Target, dihydrofolate reductase: MILSLIAAVDDSLGLGFENDLLWKNKEDLAFFKQHTNNKVCIMGRKTYESIGSPLKGRINIVLTSDKTYNPHPNALVRHNLSEVLHEFRNVPELVCIGGEQLYTTLLPLADRLYLTKVHHTFSQVDTHFPTIDEDEWSEYFYKQGTEKSKYKYTFHVYSRKAN

Starting binder: MDYDELNDYTDEEYEGSAFDLIKNLWAGESERTAEGFAKYVELMQRAFGFSEERAVRIMRRIVAAV

The predicted pose of the binder on its target:
């Protein structure tokens, strides 16, 4: 199983503010769909509440300590990360779509990063993607954003280097 | 947040996604049992919202493909 993280970040690895994304763009939504489609997705409760409904064509797993949480019949609520990793160990790829705490917990275990980099530092940010050690990661995909946008943006895919 | 583009699936694409995901899980089982079959029928109903009848039809196709 490949464990992947997908995120859009600013120049300071900023993710969001007050449970909302810093930046929204149609090309980024297409990149997100391309790399999550037909896969198992894991997310925290706040990330699920931000998207509002399960993502179709994917298995949606919401990880929370709240044993009473049941937001949607097609959202699979789980309470233990190790149980999720074991349950889905035979899928080709498991993708973490956020938030901050799940990225931080999963980054040491991750095999692949899908990053959209927005070339700006937003002034209001309350969540951050964990620091990425560039010595551990090799970029194998790069693309500049092509749509009109207030800020320039680029798409990156990294694989964890072999020792 | 508006995820309309993220959820733009035909019924065939939606069923195809379920088929592929559940097939990988079924193929990874060490033993193919009636309990395993029922488990993945239930998972399809919960994760994809299929009726039991539809989930059973998809699961039979998965069993035949593995």
């Amino acid at each position: 199983m490949i464990l992947s993280l997908i995120a859009a970040v600013d120049d300071s690895l900023g993710l969001g503010f007050e449970n909302d994304l810093l930046w929204k763009n149609k090309e980024d939504l297409a990149f997100f769909k391309q790399h999550t489609n037909n896969k198992v997705c894991i997310m925290g409760r706040k990330t699920y509440e931000s998207i509002g409904s399960p993502l179709k064509g994917r298995i949606n797993i919401v990880l929370t300590s709240d044993k009473t949480y049941n937001p949607h019949p097609n959202a699979l609520v789980r309470h233990n990360l190790s149980e999720v990793l074991h349950e889905f160990r035979n899928v080709p790829e498991l993708v973490c779509i956020g938030g901050e705490q799940l990225y931080t917990t999963l980054l040491p275990l991750a095999d692949r990063l899908y990053l959209t980099k927005v070339h700006h530092t937003f002034s209001q940010v309350d969540t951050h993607f964990p620091t990425i050690d560039e010595d551990e990661w090799s970029e194998y995909f790069y693309k500049q954003g092509t749509e009109k946008s207030k800020y320039k943006y680029t798409f990156h895919v990294y694989s964890r280097k072999a020792n | 947040m508006d995820y309309d583009e993220l959820n733009d699936y035909t019924d065939e694409e939606y069923e195809g996604s379920a088929f592929d995901l559940i097939k990988n899980l079924w193929a990874g089982e060490s033993e193919r049992t009636a309990e395993g079959f029922a488990k993945y029928v239930e998972l399809m109903q919960r994760a994809f919202g299929f009726s039991e009848e539809r989930a059973v039809r998809i699961m039979r196709r998965i069993v035949a493909a593995v």

All structures and binding outcomes described here were computed, not measured.

## Design 1

The binder containing glutamate 5 to tyrosine, leucine 6 to aspartate and phenylalanine 48 to leucine was predicted to bind more loosely than the starting design, which remained the current lead. Leu6 had packed against target Leu29, Phe32, Lys33 and Leu55, and Phe48 against target Gly57 and Ile59. The variant could not be placed reliably. A charge in Leu6's largely nonpolar site was a plausible cost, although no replacement was isolated.

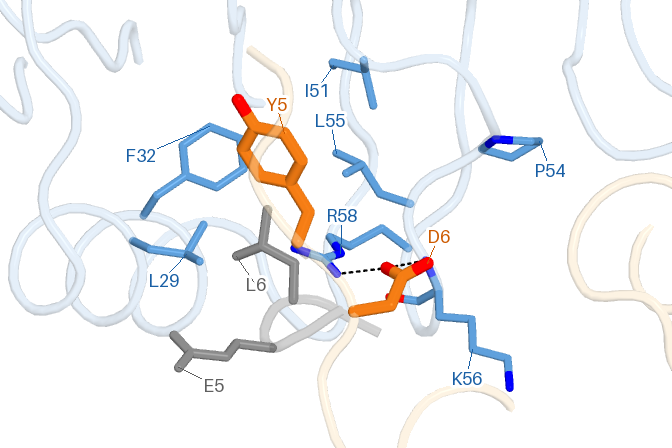
Leucine 6 to aspartate and glutamate 5 to tyrosine (old side chains gray, new orange), with target residues including Leu29, Phe32 and Leu55 in blue. Throughout, dashed lines are the polar contacts of just the one model drawn; some don't hold up in repeat predictions, and the text doesn't count them.

## Design 2

Following leucine 21 to alanine, the target was expected to be bound less well than by the current lead. From the binder's first helix, Leu21 had contacted target Asn38, Lys39, Arg58 and Ile59. The new arrangement was uncertain, but alanine's methyl group was probably too small to cover that surface.

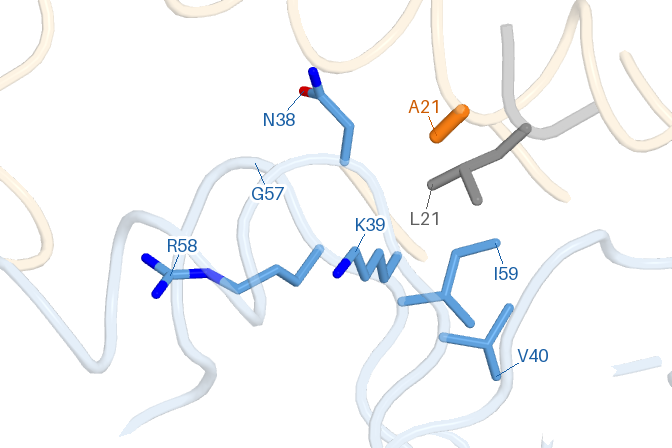
Leucine 21 to alanine, beside target Asn38, Lys39, Arg58 and Ile59.

## Design 3

After glycine 28 to leucine, modelled binding fell relative to the current lead. The backbone of Gly28, in the first helix, had hydrogen-bonded to target Asn90. A bulky side chain may have obstructed this close approach, although no dependable structure was available to confirm it.

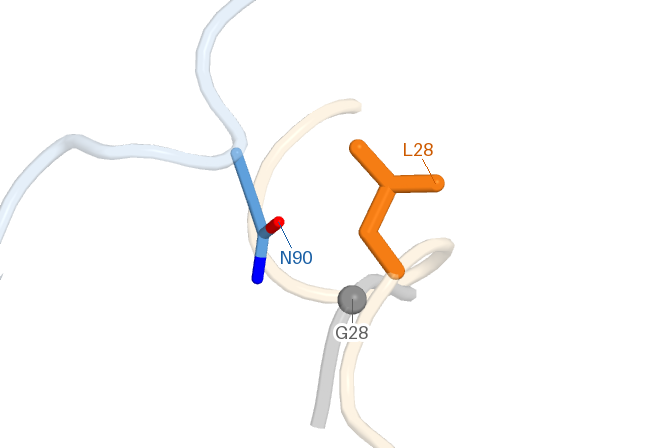
Glycine 28 to leucine, beside target Asn90.

## Design 4

Alanine 47 to methionine was flagged for a large predicted loss of affinity. Ala47, in the second helix, had rested against target Leu76. The variant had no well-defined position on the target, possibly because the site lacked room for a long side chain.

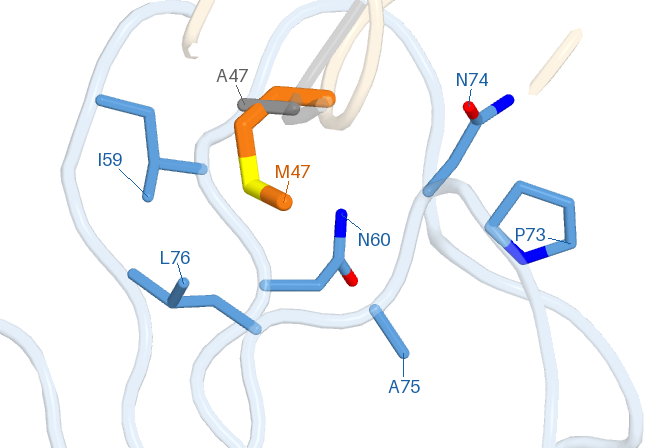
Alanine 47 to methionine, with target Ile59, Asn74 and Leu76.

## Design 5

The sequence containing leucine 21 to isoleucine was predicted to bind more tightly and became the current lead. Ile21 kept the contacts with target Asn38, Lys39, Arg58 and Ile59, while binder Phe48 gained packing against target Arg58. Together with the alanine result, this suggested that the site needed nonpolar bulk and was better fitted by a side chain branching nearer the backbone.

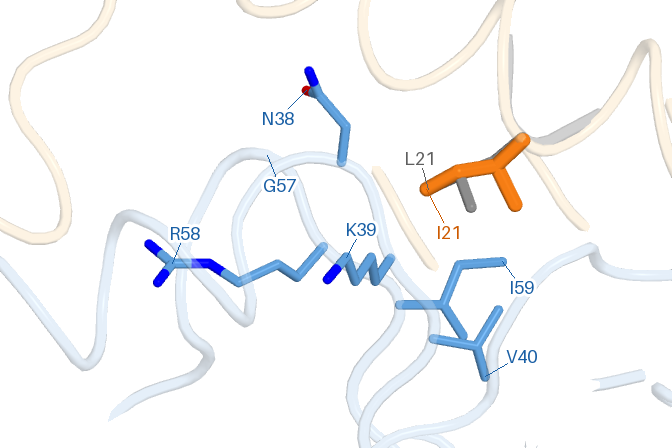
Leucine 21 to isoleucine, beside target Asn38, Lys39, Arg58 and Ile59.

## Design 6

Following methionine 1 to serine, alanine 47 to methionine and phenylalanine 48 to valine, binding was expected to be far weaker than the current lead's. Met1 had contacted target Leu29, Ala47 target Leu76, and Phe48 target Gly57, Arg58 and Ile59. No trustworthy complex emerged. Met47 had been costly alone and might have sufficed here, leaving the other effects unresolved.

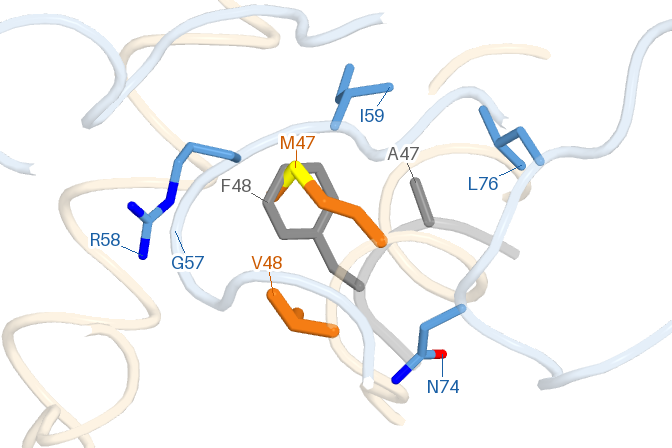
Alanine 47 to methionine and phenylalanine 48 to valine, with target Gly57, Arg58, Ile59 and Leu76.

## Design 7

After tyrosine 14 to methionine, modelled binding rose sharply, and this design became the current lead. Both side chains packed against target Lys56 from the first helix. Nearby, binder Ser17 gained packing against target Asn38 and a hydrogen bond to the backbone of target Gly57. The slimmer, more flexible methionine may have let the helix settle more favorably.

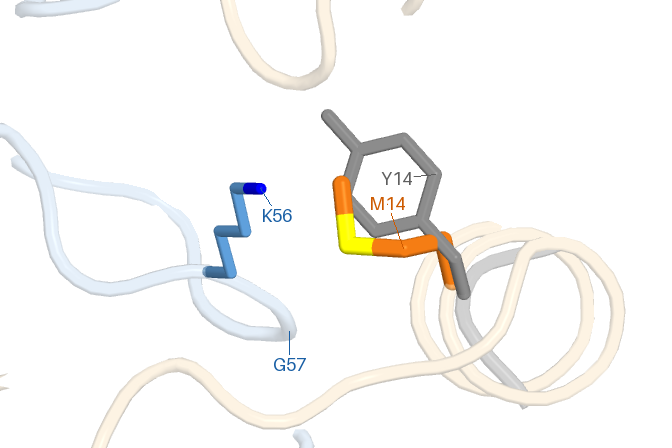
Tyrosine 14 to methionine, beside target Lys56 and Gly57.

## Design 8

Aspartate 2 to asparagine, tyrosine 9 to leucine and arginine 46 to serine were together flagged for a predicted affinity loss. Tyr9, in the binder's opening loop, had packed against target Lys33, Asn37, Lys56 and Gly57 and hydrogen-bonded to Asn37; leucine only grazed them. Asn2 stayed peripheral, Ser46 kept the backbone hydrogen bond to target Asn74, and binder Glu5 gained packing against target Leu29. Losing the tyrosine was the likeliest cause, but was not tested alone.

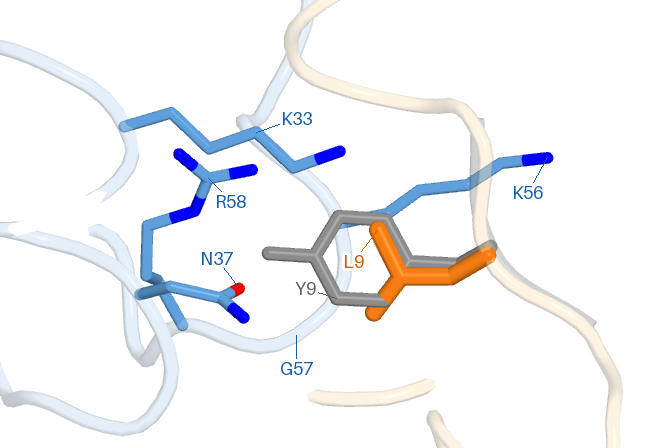
Tyrosine 9 to leucine, with target Lys33, Asn37, Lys56 and Gly57.

## Design 9

The sequence containing only aspartate 2 to asparagine was predicted to bind about as tightly as the current lead, which was retained. Either loop residue merely brushed target Leu29, so the charge appeared to matter little.

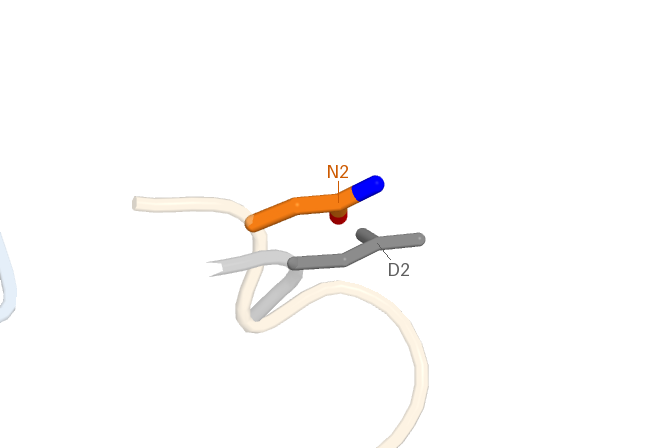
Aspartate 2 to asparagine, with no target residue near enough to draw.

## Design 10

Following glutamate 52 to arginine, the target was expected to be bound about as well as before. Neither residue made a lasting target contact from this third-helix position, which probably explained why the charge reversal was tolerated. It was not carried forward.

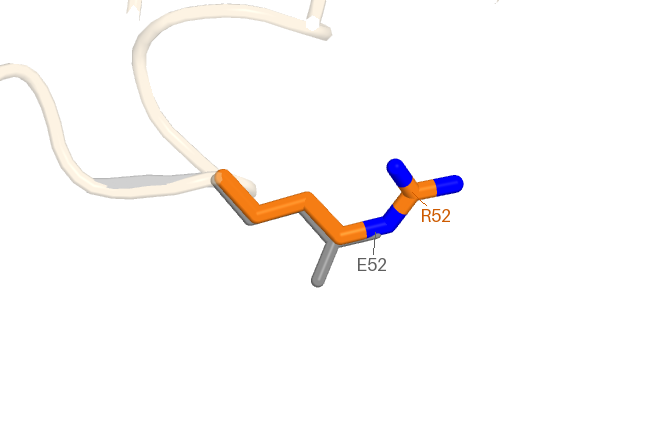
Glutamate 52 to arginine, with no target residue within drawing range.

## Design 11

After glutamate 5 to isoleucine, modelled binding moved neither up nor down appreciably, and the current lead stood. Ile5 preserved the loop's backbone hydrogen bond to target Lys33 and added packing against target Leu29. The extra nonpolar contact brought no evident benefit.

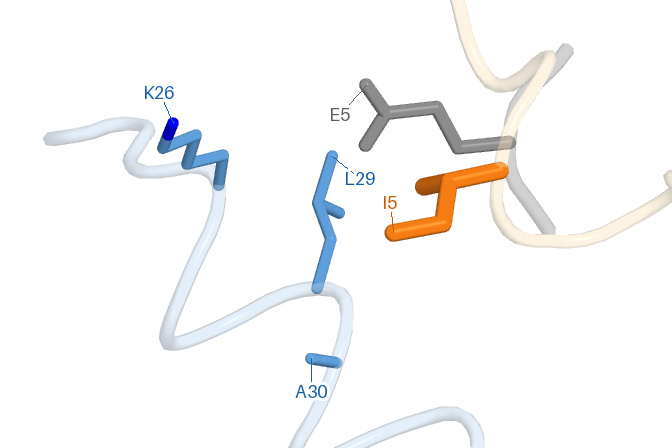
Glutamate 5 to isoleucine, beside target Lys26, Leu29 and Ala30.

## Design 12

Arginine 46 to glutamine was flagged as roughly neutral for predicted affinity and was not adopted. The hydrogen bond to target Asn74 persisted, as it came from the binder's backbone. Gln46 and binder Leu43 both gained packing against target Leu76, apparently too little to matter.

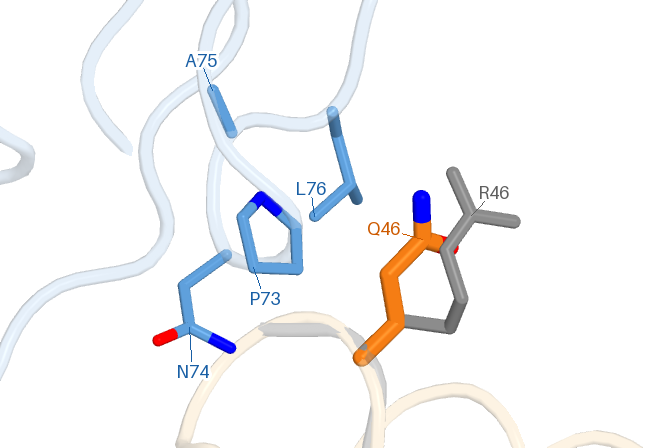
Arginine 46 to glutamine, with target Pro73, Asn74 and Leu76.

## Design 13

The sequence containing aspartate 2 to asparagine, aspartate 20 to serine and arginine 54 to glutamine was predicted to bind more tightly and became the current lead. Before and after, position 2 only skimmed target Leu29, position 20 only skimmed target Asn38, and position 54 had no stable partner. Binder Ser17 lost its packing against target Asn38, so the contacts did not explain the gain. Asn2 had been neutral alone, pointing to the other replacements or to the combination.

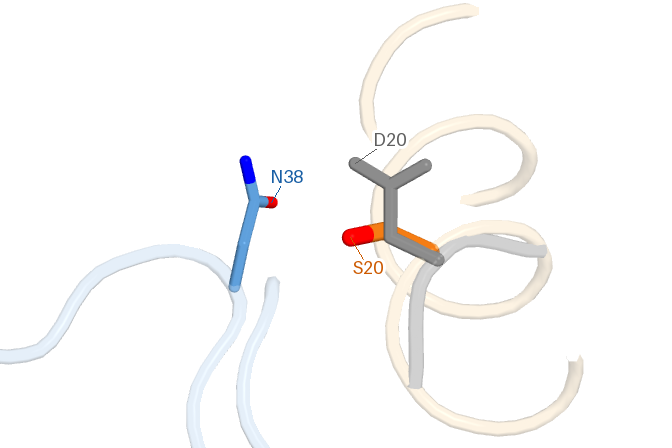
Aspartate 20 to serine, beside target Asn38.

## Design 14

Following alanine 38 to glutamate, binding was expected to roughly match that of the current lead, which was kept. This position in the binder's second helix made no consistent target contact in either form, so the added charge presumably had little to act on.

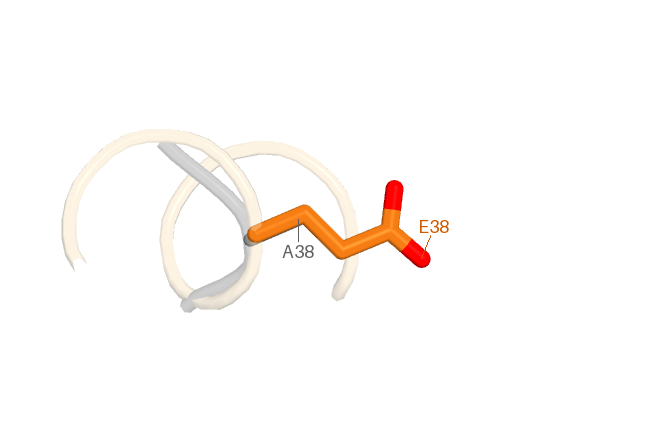
Alanine 38 to glutamate, with no target residue close enough to show.

## Design 15

After leucine 6 to valine, tyrosine 9 to phenylalanine and methionine 14 to asparagine, modelled binding declined from that of the current lead. The shorter Val6 no longer packed against target Phe32 or Leu55. Phe9 kept the ring contacts but, lacking a hydroxyl, lost the hydrogen bonds to target Asn37 and the Lys56 backbone. Asn14 traded packing against target Lys56 for a hydrogen bond to the Gly57 backbone. New contacts from binder Asn7 and Ser17 apparently did not compensate, and the three effects could not be separated.

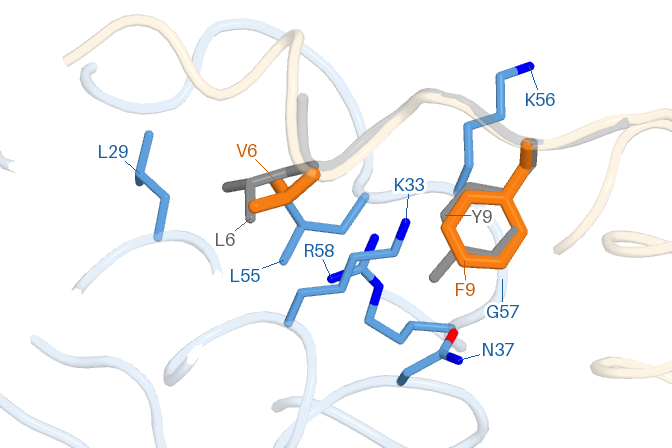
Tyrosine 9 to phenylalanine and leucine 6 to valine, with target Leu29, Lys33, Asn37 and Lys56.

## Design 16

Leucine 43 to tyrosine was flagged for a predicted affinity loss. From the second helix, Leu43 had lightly touched target Ile59, Leu76 and Phe88. Tyrosine packed against all three and hydrogen-bonded to target Glu87, but binder Ala47 lost its packing against target Ile59. The larger ring may have gained its contacts by displacing the helix.

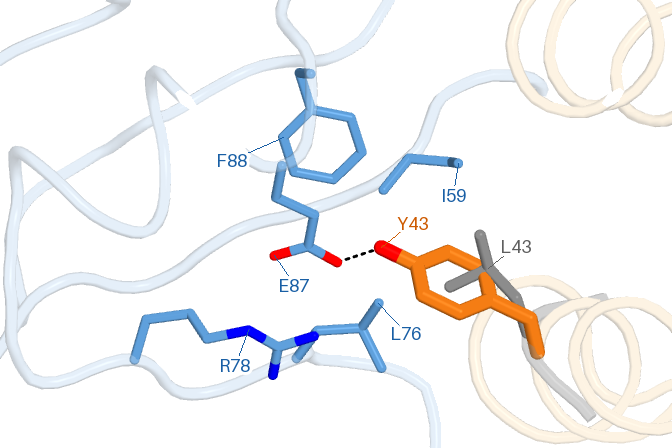
Leucine 43 to tyrosine, with target Ile59, Leu76, Glu87 and Phe88.

## Design 17

The sequence containing arginine 46 to glutamine, now built on design 13, was predicted to bind with essentially unchanged tightness and was not kept. Both residues made the backbone hydrogen bond to target Asn74 and lay against target Leu76, suggesting that the positive charge was dispensable.

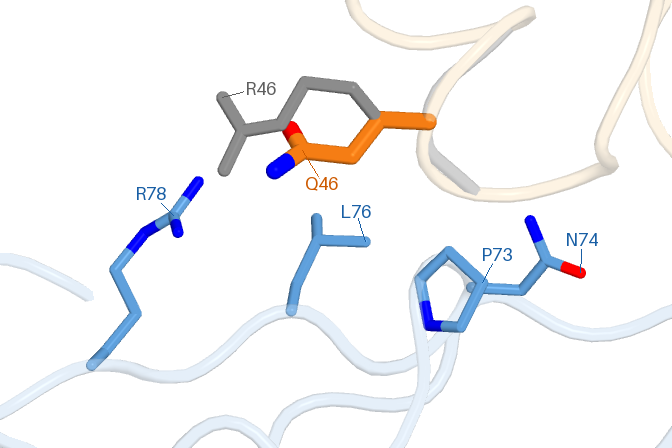
Arginine 46 to glutamine, beside target Asn74, Leu76 and Arg78.

## Design 18

Following serine 17 to asparagine, the target was expected to be bound about as well as by the current lead, which stayed in place. Asn17 retained the contacts with target Gly57 and packed against target Asn38, but its other hydrogen bond shifted from Asn38 to Asn37. Binder Tyr3 gained a hydrogen bond to the backbone of target Ser50, whereas binder Tyr9 lost its bond to target Lys56 and binder Met1 its packing against target Lys24. These changes seemed to cancel.

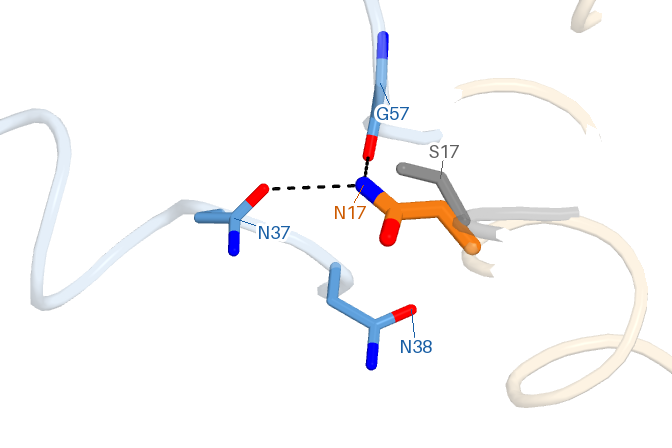
Serine 17 to asparagine, with target Asn37, Asn38 and Gly57.

## Design 19

After glutamate 5 to aspartate, leucine 25 to glycine and phenylalanine 48 to isoleucine, modelled binding dropped far below that of the current lead. Asp5 kept the backbone hydrogen bond to target Lys33. Gly25 gave up the packing against target Phe88 and Val91, and Ile48 that against target Gly57, Arg58 and Ile59, while other contacts shifted. Losing both nonpolar anchors probably drove the decline, and glycine may also have destabilized the first helix, but neither replacement was tested alone.

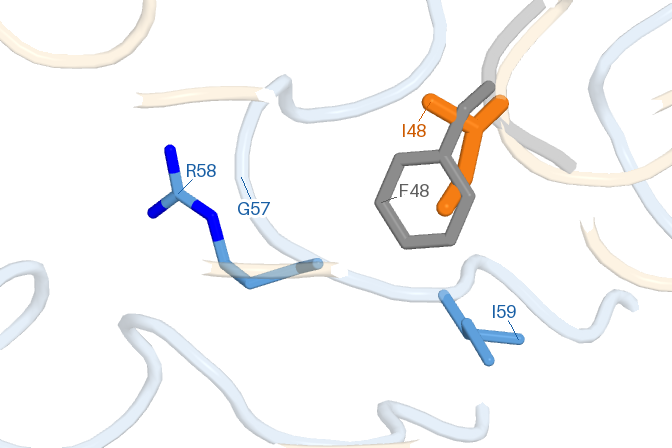
Phenylalanine 48 to isoleucine, beside target Gly57, Arg58 and Ile59.

## Final design and target preferences

Design 13 was the best overall, with far better predicted binding than the start. It carried aspartate 2 to asparagine, tyrosine 14 to methionine, aspartate 20 to serine, leucine 21 to isoleucine and arginine 54 to glutamine, and its interface was modelled with confidence.

Final binder: MNYDELNDYTDEEMEGSAFSIIKNLWAGESERTAEGFAKYVELMQRAFGFSEEQAVRIMRRIVAAV

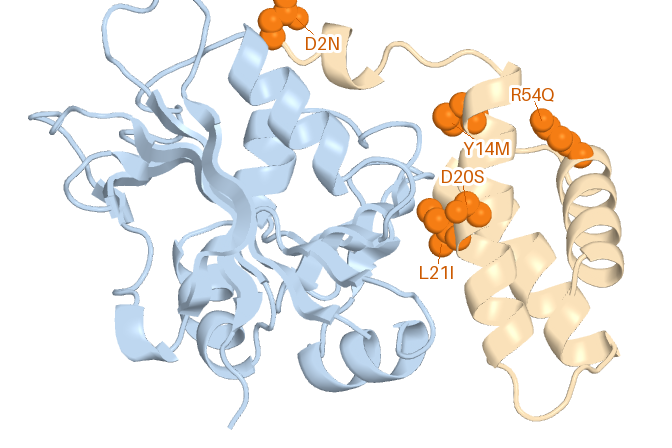
The final complex, with the target pale blue, the binder pale orange and side chains that differ from the start as orange spheres.

In the binder's opening loop, the predictions favored leucine at position 6, reaching target Phe32 and Leu55, and tyrosine at position 9, offering both a ring and a hydroxyl to target Asn37 and Lys56. They also favored nonpolar Leu25 against target Phe88 and Val91, and aromatic Phe48 across target Gly57 to Ile59. These four preferences were inferred from combined replacements.

Single replacements supported flexible methionine at position 14 beside target Lys56 and branched isoleucine at position 21 against target Asn38, Lys39 and Ile59. Position 17 accepted either serine or asparagine as a small polar partner for target Gly57. Positions 5 and 46, which bonded through their backbones, tolerated side-chain changes.

The predictions disfavored shrinking the packing residues and adding bulk at binder Gly28, Leu43 or Ala47, even where a larger side chain made more contacts of its own.